The binding site on this short-chain flavodoxin poses a mixed chemical problem. It is made mostly of loops, in which tryptophan and tyrosine rings lie among asparagines, lysines and arginines, so a binder has to cover greasy surfaces without leaving polar groups buried and unpaired.

Target sequence: MIGMTYDMGYLPIILASNTGNTRTFISFIQEHTKRDLQVIEDFNNPFPNNNRLAIGSYTWGNGKIPKRLKEYLIENHLQLYGKEIFIFGSGNSVYPKFCGAVEGIKKICLDCGADVITAFKFEQRFNQQKLTEQELYNLIGSIKYWSR

The starting design is a helical minibinder of 71 residues: NEELDEEGKEDVREAIQILLQALKKGVPKEVVIEQFQDIIDGPEDVFSDPELAREYKRKARKKLEEVIALQ

Co-folded model of the target and the binder:
Amino acid sequence: MIGMTYDMGYLPIILASNTGNTRTFISFIQEHTKRDLQVIEDFNNPFPNNNRLAIGSYTWGNGKIPKRLKEYLIENHLQLYGKEIFIFGSGNSVYPKFCGAVEGIKKICLDCGADVITAFKFEQRFNQQKLTEQELYNLIGSIKYWSR
Amino acid sequence: NEELDEEGKEDVREAIQILLQALKKGVPKEVVIEQFQDIIDGPEDVFSDPELAREYKRKARKKLEEVIALQ
């Protein structure tokens, strides 16, 4: 639907992935939406003009946003205004600032006037998570709402 | 620039210190090794000066070799 004004039939996912951990969540997103997903990993591409997008990121070291992703978001900060954004990312709890890139991206988005639907953090690979039924229900609900 | 590169130095040193302390606190060696590899693969993104990126990658790799050698 929404493709008449903001939606070209795809929902974009801006992805910073190093070891593939963060990428494992994209299959789960696809399982819970009828929308086709477009993964953007090359930040020389124009920033998406869609009203809804997702941003997935790993965390480097103790809570840092990957430099190229941070630059991409800041350079395009005016295009974040009013968007509905689903943020997700992987980390390792060995670091005190677990998944701090997710929190940093959330702050950037909120400061730029975006609506953050959720900011989902997971340990290492998503397919290795042991979520409670309530956590899973809430996560699926957020995906369905974001991708409506 | 110089501010980005100084931040990068501190970020790498902090990450290495955290990983070495995690090993002392009983975090499995395999987890620590994996995270060291992530640091090594990342320094070029953290620095604007490629010479600094190589230096800090080598420092992290040397620490990784020491961790691997532990029994």

All structures and outcomes here are computed predictions, and none comes from an experiment. Each trial makes its swaps in the reference, meaning the best design so far, and they are carried forward only if the variant ranks better.

## Trial 1: Val46Leu/Phe47Gly

Binder Val46, at the end of helix 2, rests on target Trp60, while Phe47 in the following loop has no stable target contact. The variant ranks far worse. Leu46 still meets Trp60, so the contacts do not explain the drop, though glycine may loosen the loop.

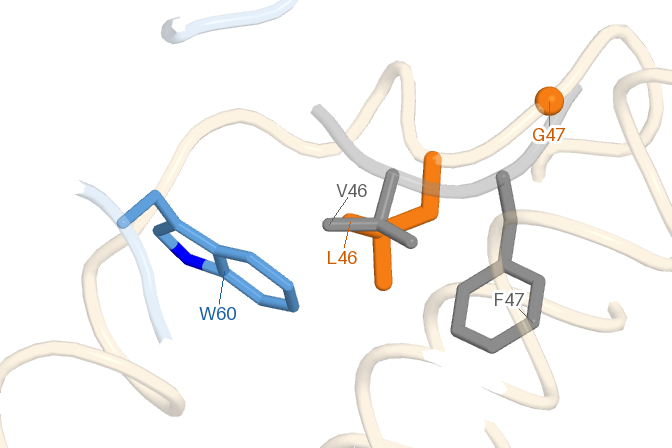
Val46Leu/Phe47Gly near target Trp60, with old side chains in gray, new ones in orange and target residues in blue. These views use one predicted model apiece and draw its polar contacts as dashes; the text counts only contacts that most of the models share.

## Trial 2: Asp11Thr/Ala15Val

In binder helix 1, Asp11 touches target Trp60 and forms a salt bridge with Lys64, while Ala15 grazes target Gly61 and Tyr95. The predicted effect is strongly negative. Thr11 keeps both neighbors but loses the bridge, Val15 presses on Gly61, and binder Val12 leaves Trp60. Lost charge pairing, added bulk or both may be responsible.

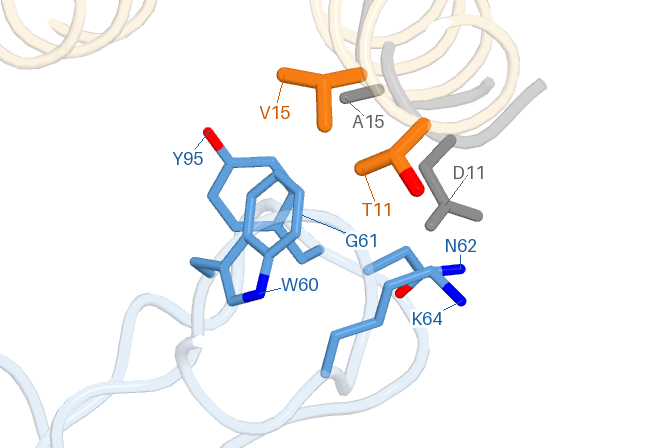
Asp11Thr/Ala15Val with target Trp60, Gly61, Lys64 and Tyr95.

## Trial 3: Glu14Met/Phe47Leu

Binder Glu14, in helix 1, hydrogen-bonds to target Asn62, whereas Phe47 has no regular partner on the target. These swaps are predicted to be very damaging. No reliable binding geometry emerges, so the loss of that hydrogen bond is only a possible cause.

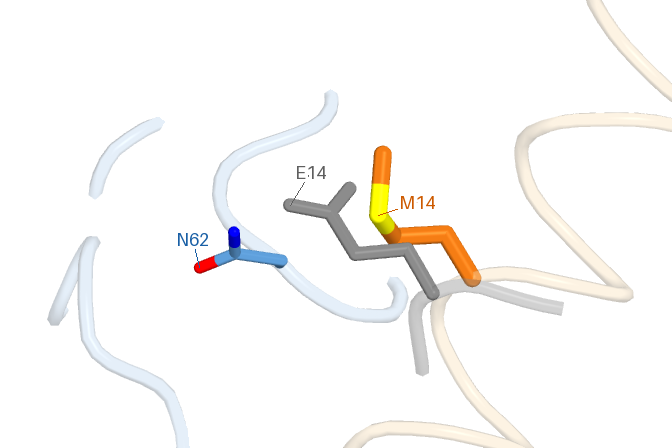
Glu14Met beside target Asn62.

## Trial 4: Asp11Glu/Ile18Trp

Binder Asp11 pairs with target Lys64, and Ile18, further along helix 1, lies against target Asn62, Tyr95 and Pro96. The design ranks far worse. Both new side chains keep the same neighbors, but the salt bridge disappears. The bulky indole may shift the helix enough to disturb it.

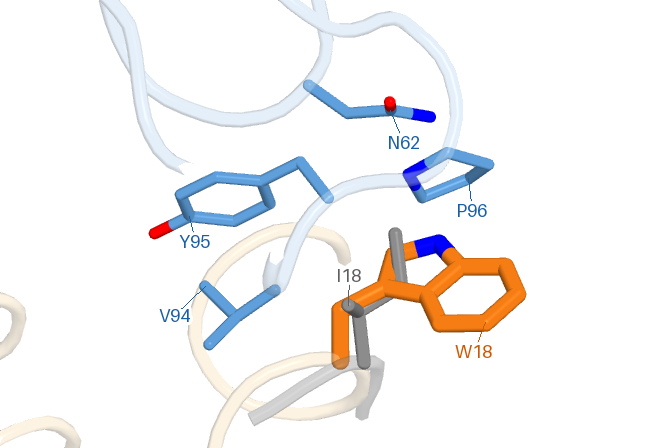
Ile18Trp among target Asn62, Val94, Tyr95 and Pro96.

## Trial 5: Gln35Glu/Ser48Asp

Gln35, in binder helix 2, touches target Asn92, Val94 and Tyr95, while the binder's loop residue Ser48 makes no lasting contact. The pair is predicted to be advantageous and enters the reference. Glu35 hydrogen-bonds to Asn92 and Tyr95, and Asp48 forms a salt bridge with target Lys67, despite the like charge of target Glu71 nearby. Either set of new polar contacts could outweigh the reduced packing on Val94.

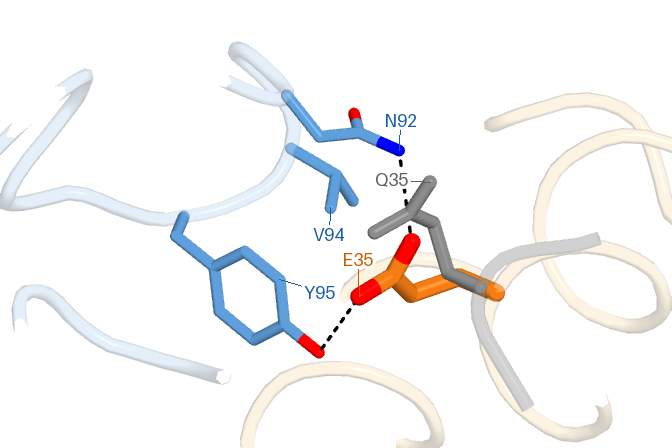
Gln35Glu with target Asn92, Val94 and Tyr95.

## Trial 6: Leu19Ile/Asp45Phe

Binder Leu19, in helix 1, covers target Val94 and Tyr95. Asp45, in helix 2, hydrogen-bonds to target Tyr58, touches Trp60 and pairs backbone to backbone with Lys67. The variant ranks far worse and cannot be placed with confidence. Phenylalanine cannot reproduce the carboxylate's hydrogen bonding, a plausible cost, although the branching of Ile19 may also matter.

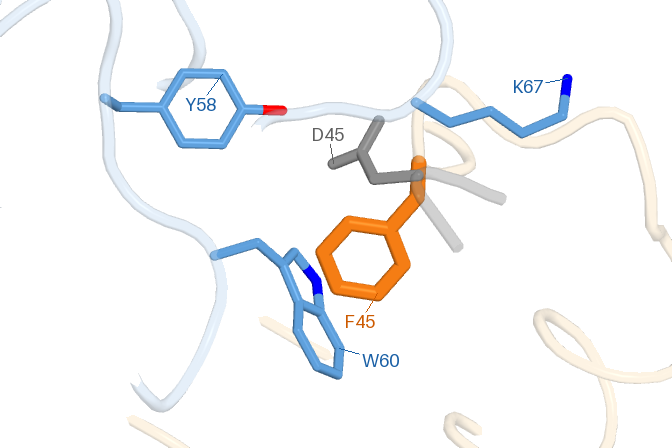
Asp45Phe overlaid on the reference pose, with target Tyr58, Trp60 and Lys67.

## Trial 7: Ala15Asn/Asp45Ser/Val46Ile

Binder Ala15 now sits against target Tyr95, Asp45 bonds to target Tyr58 and Lys67, and Val46 meets target Trp60. The predicted effect is large and negative. The binding mode becomes uncertain, leaving no contacts to interpret, but asparagine may crowd a space suited to alanine.

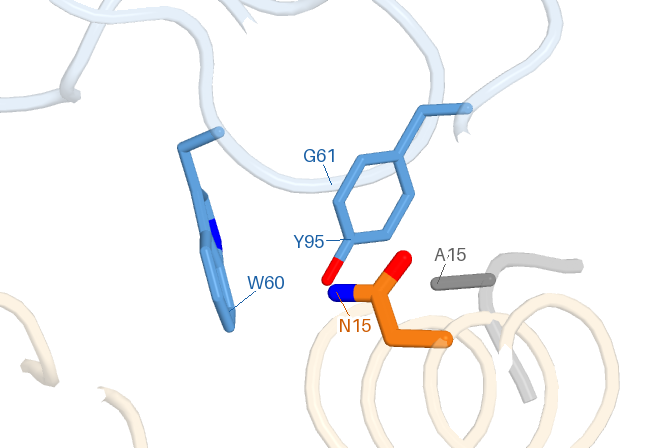
Ala15Asn near target Trp60, Gly61 and Tyr95.

## Trial 8: Ile39Leu/Pro43Ala/Arg54Glu

Ile39, in binder helix 2, leans on target Trp60. Neither Pro43 in that helix nor Arg54 in helix 3 steadily touches the target. This design ranks better and becomes the reference. Leu39 keeps the packing and adds a backbone hydrogen bond to Trp60, Ala43 brushes the same residue, and binder Asp45 gains contact with target Pro66 and a salt bridge to Arg68. Leucine and alanine favor helices more than the residues they replace, which may seat helix 2 better, but no swap is tested alone.

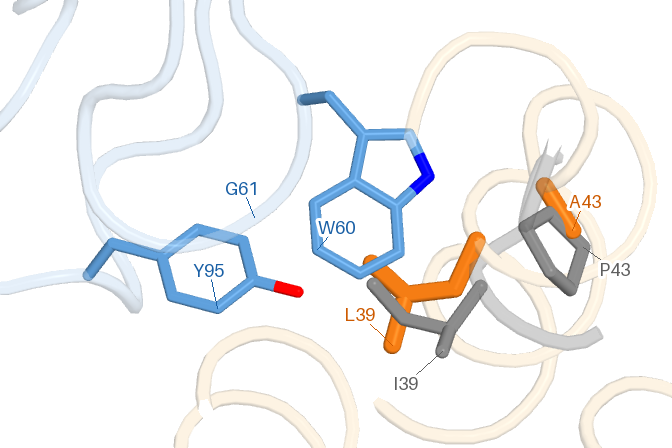
Ile39Leu/Pro43Ala with target Trp60, Gly61 and Tyr95.

## Trial 9: Val12Lys/Glu14Tyr

In binder helix 1, Val12 contacts target Trp60 and Glu14 bonds to target Asn62. The combination is predicted to be severely damaging, and it yields no dependable pose. Lysine may be unwelcome near target Lys64, or tyrosine may fit poorly beside Asn62.

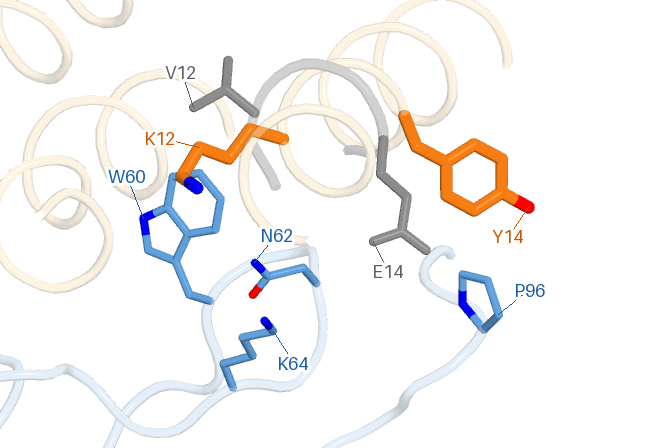
Val12Lys/Glu14Tyr with target Trp60, Asn62, Lys64 and Pro96.

## Trial 10: Leu4Trp/Val12Glu

Binder Leu4, early in helix 1, touches target Lys67, and Val12 lies on target Trp60. The variant ranks worse. Trp4 finds no stable contact, while Glu12 stays on Trp60, joined by binder Tyr56. Packing on target Lys64, Asn62 and Thr19 is lost elsewhere, suggesting a less snug fit across the site.

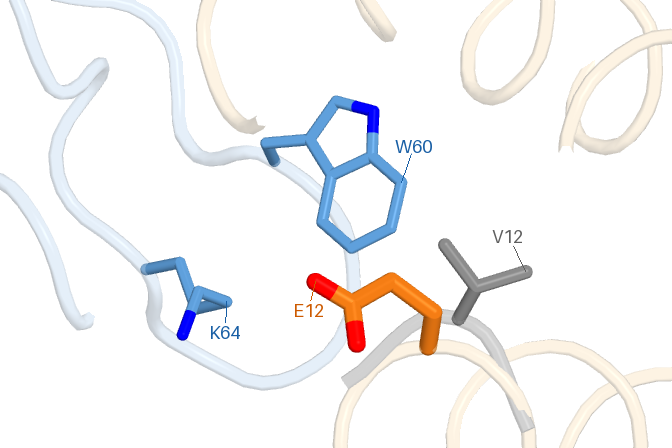
Val12Glu beside target Trp60 and Lys64.

## Trial 11: Glu14Gln/Glu35Asp

Both binder glutamates make hydrogen bonds, Glu14 to target Asn62 and Glu35 to target Asn92 and Tyr95. The predicted effect is sharply negative. With no trustworthy arrangement of the complex, neutralizing one carboxylate and shortening the other's reach both remain candidate causes.

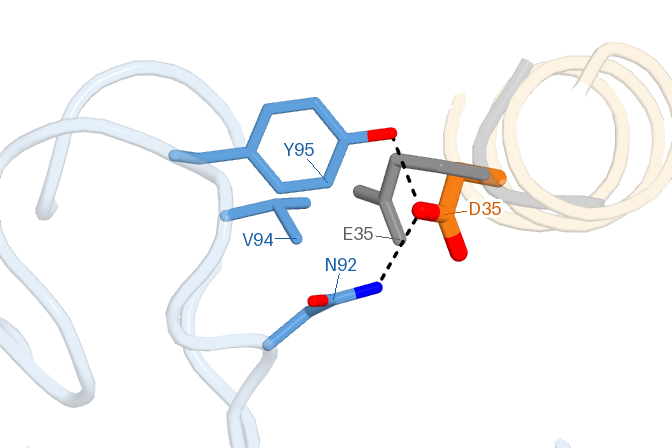
Glu35Asp near target Asn92, Val94 and Tyr95.

## Trial 12: Glu35Gln/Phe47His

Binder Glu35, the partner of target Asn92 and Tyr95, reverts to glutamine, and Phe47, which skims target Lys67, becomes histidine. The design ranks far worse. Gln35 touches Asn92 but makes neither hydrogen bond, and His47 only grazes target Trp60. This fits a useful role for Glu35, though Phe47 may also support the binder's own fold.

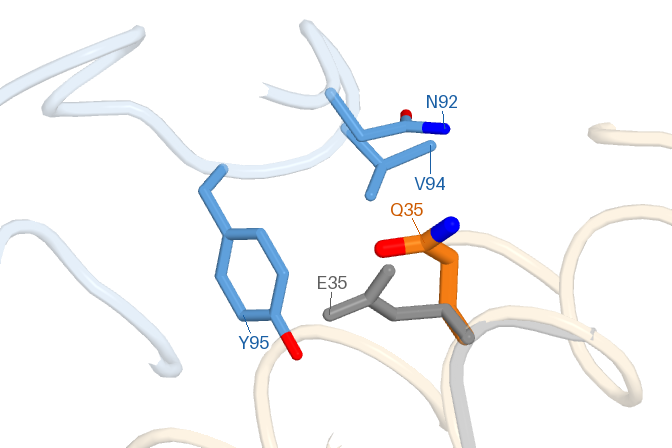
Glu35Gln with target Asn92, Val94 and Tyr95.

## Trial 13: Glu14Met/Asp45Ser

Binder Glu14 bonds to target Asn62, and Asp45 engages target Tyr58, Pro66, Lys67 and Arg68. Replacing both is predicted to be damaging. Met14 hardly reaches Asn62. Ser45 retains the Pro66 contact and the backbone bond to Lys67, but loses the Tyr58 hydrogen bond and the Arg68 salt bridge. The missing polar interactions probably account for the decline.

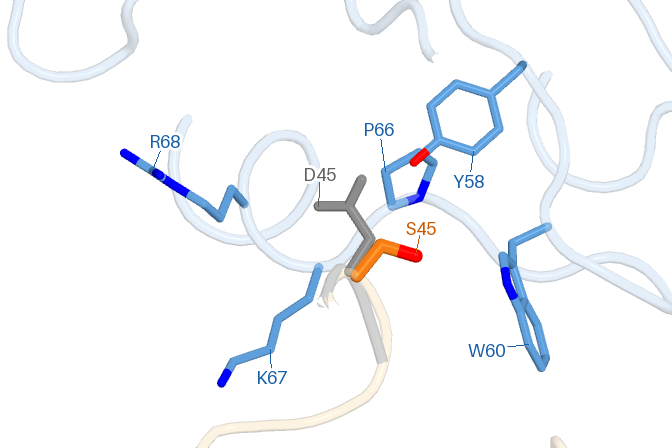
Asp45Ser among target Tyr58, Trp60, Pro66, Lys67 and Arg68.

## Trial 14: Val12Met/Glu35Phe

Binder Val12 rests on target Trp60, while Glu35 bonds to target Asn92 and Tyr95. The swaps are predicted to be tolerated, ranking about level with the reference, which stays unchanged. Met12 keeps the Trp60 contact, binder Asp11 gains one, and Phe35 lies against target Asn92 and Val94. New packing may offset the lost hydrogen bonds.

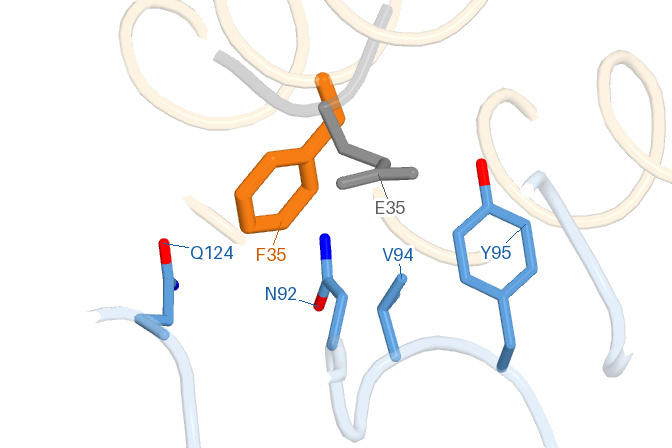
Glu35Phe with target Asn92, Val94, Tyr95 and Gln124.

## Trial 15: Asp38Asn/Ile68Lys

Asp38, in binder helix 2, touches target Thr19 and has a backbone hydrogen bond to target Asn18. Binder Ile68, in helix 3, has no persistent target contact. The predicted effect is positive, and both swaps join the reference. Asn38 keeps the same partners and Lys68 acquires none, so the contacts leave the gain unexplained. Burying an amide may cost less than burying a carboxylate, or lysine may suit the binder's surface.

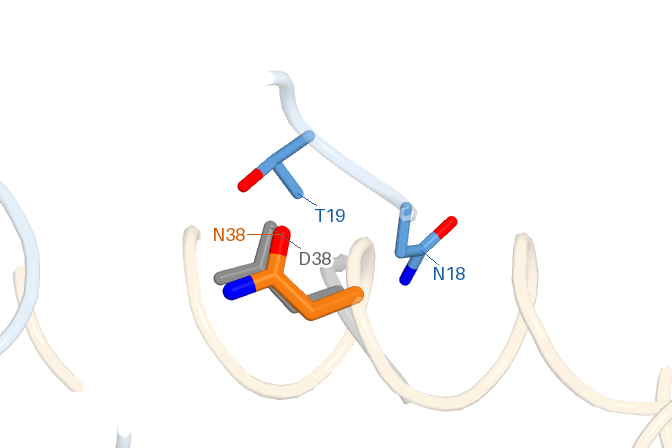
Asp38Asn beside target Asn18 and Thr19.

## Trial 16: Asp11Glu/Asp45Gly/Phe47Glu

Binder Asp11 pairs with target Lys64, Asp45 holds target Tyr58 and the stretch from Pro66 to Arg68, and Phe47 brushes target Lys67. The variant ranks worse. Glu11 preserves the salt bridge and Glu47 the light touch, but Gly45 keeps only the backbone bond to Lys67. Removing that side chain is the most visible loss, though the other swaps may contribute.

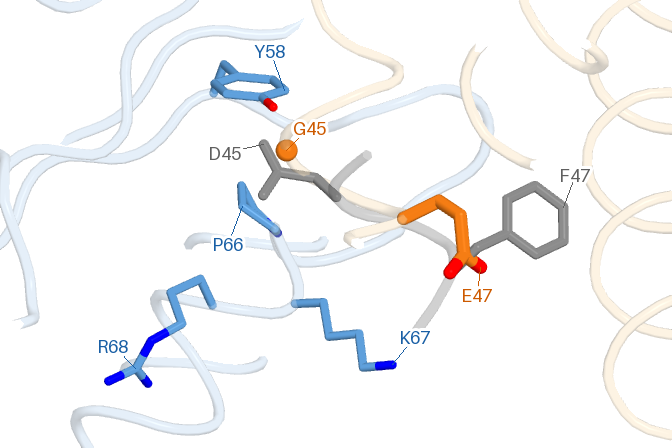
Asp45Gly/Phe47Glu with target Tyr58, Pro66, Lys67 and Arg68.

## Trial 17: Glu14Asp/Asn38Gln

Binder Glu14 reaches target Asn62, and Asn38 meets target Asn18 and Thr19. The predicted effect is negative. Gln38 keeps both contacts and adds target Tyr58, whereas Asp14 loses its hold on the target and binder Ile18 leaves target Pro96. Aspartate is probably too short to reach Asn62.

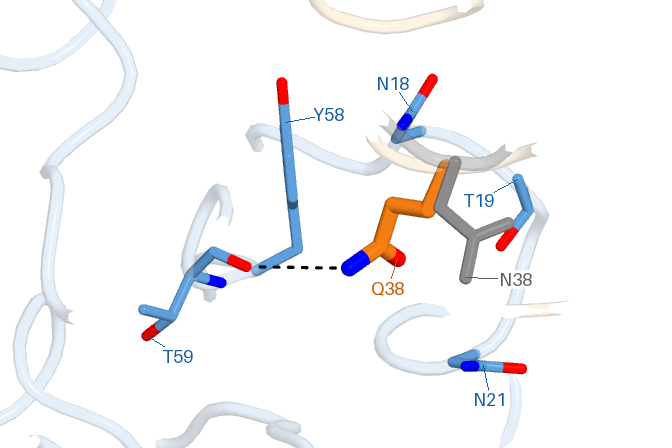
Asn38Gln near target Asn18, Thr19 and Tyr58.

## Trial 18: Asp11Tyr/Leu19Ile

Binder Asp11 forms its salt bridge with target Lys64, and Leu19 lies on target Tyr95. The design ranks far worse, with no well-defined pose. Tyrosine cannot supply the charge pair, but Leu19Ile also accompanies the large drop in trial 6, so either swap may be at fault.

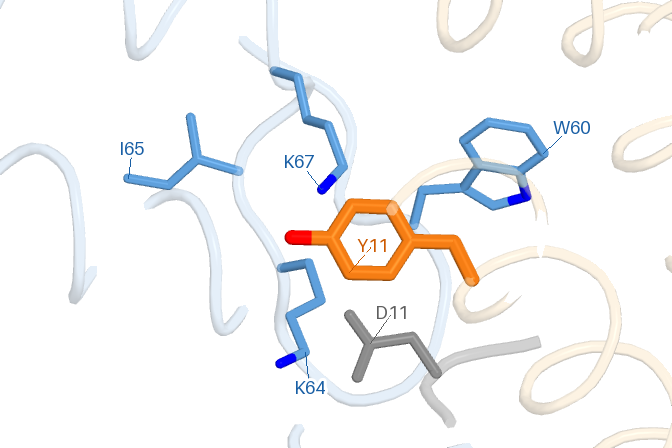
Asp11Tyr with target Trp60, Lys64, Ile65 and Lys67.

## Trial 19: Asp11Val/Leu39Arg

These swaps replace binder Asp11, the partner of target Lys64, and binder Leu39, which sits against target Trp60. They are predicted to be highly damaging. The binder's placement is unreliable, but removing a salt bridge and pushing a long, charged side chain into a packed position are both plausible costs.

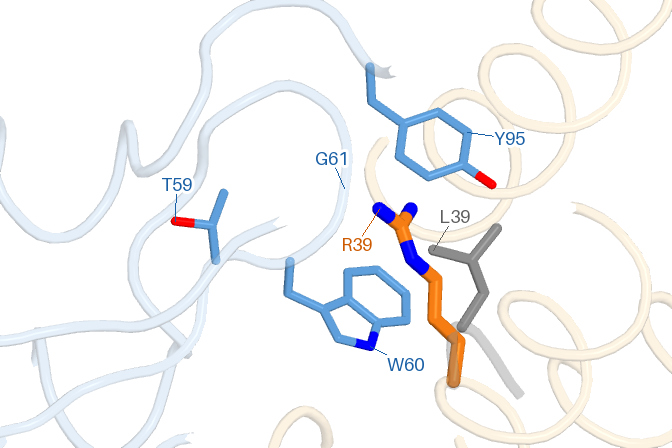
Leu39Arg near target Thr59, Trp60, Gly61 and Tyr95.

## What the predictions favor

The best design is the reference from trial 15. It carries Gln35Glu/Asp38Asn/Ile39Leu/Pro43Ala/Ser48Asp/Arg54Glu/Ile68Lys, ranks far better than the start and has a confidently predicted interface.

Its sequence is: NEELDEEGKEDVREAIQILLQALKKGVPKEVVIEEFQNLIDGAEDVFDDPELAEEYKRKARKKLEEVKALQ

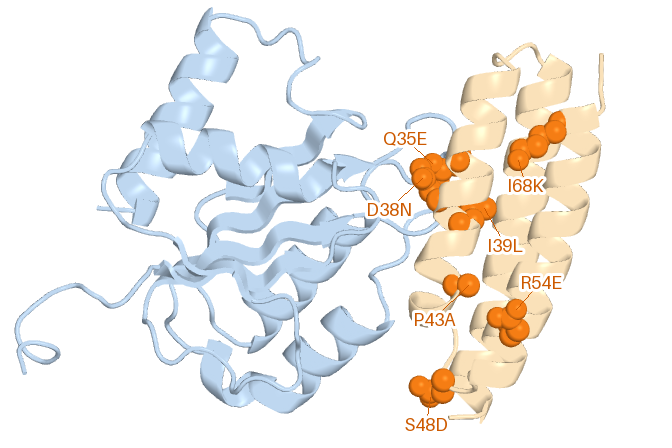
The final complex, with the target in pale blue, the binder in pale orange and side chains that differ from the start as orange spheres.

The predictions favor small to medium aliphatic side chains around the target's aromatic rings. Binder Val12, Ala15, Leu39 and Val46 surround target Trp60, while binder Ile18 and Leu19 cover target Tyr95.

Around this core, they favor acidic side chains of suitable reach. Binder Glu7 and Asp11 pair with target Lys64, Glu34 with target Arg125, Asp45 with target Arg68, and Asp48 with target Lys67. Hydrogen bonds run from binder Glu14 to target Asn62, from Glu35 to target Asn92 and Tyr95, and from Asp45 to target Tyr58. Acid is not needed everywhere: position 35 tolerates phenylalanine alongside Met12, and the best design places neutral Asn38 by target Asn18 and Thr19.

Because every trial combines swaps, advice on single positions is an inference. The predictions argue against removing the binder's carboxylates at 11, 14 and 45, shortening Glu14 or Glu35, putting charge at 12 or 39, enlarging Ala15 or Ile18, and changing Leu19 to isoleucine. They also favor keeping Phe47, since every variant that replaces it ranks lower even though it scarcely touches the target.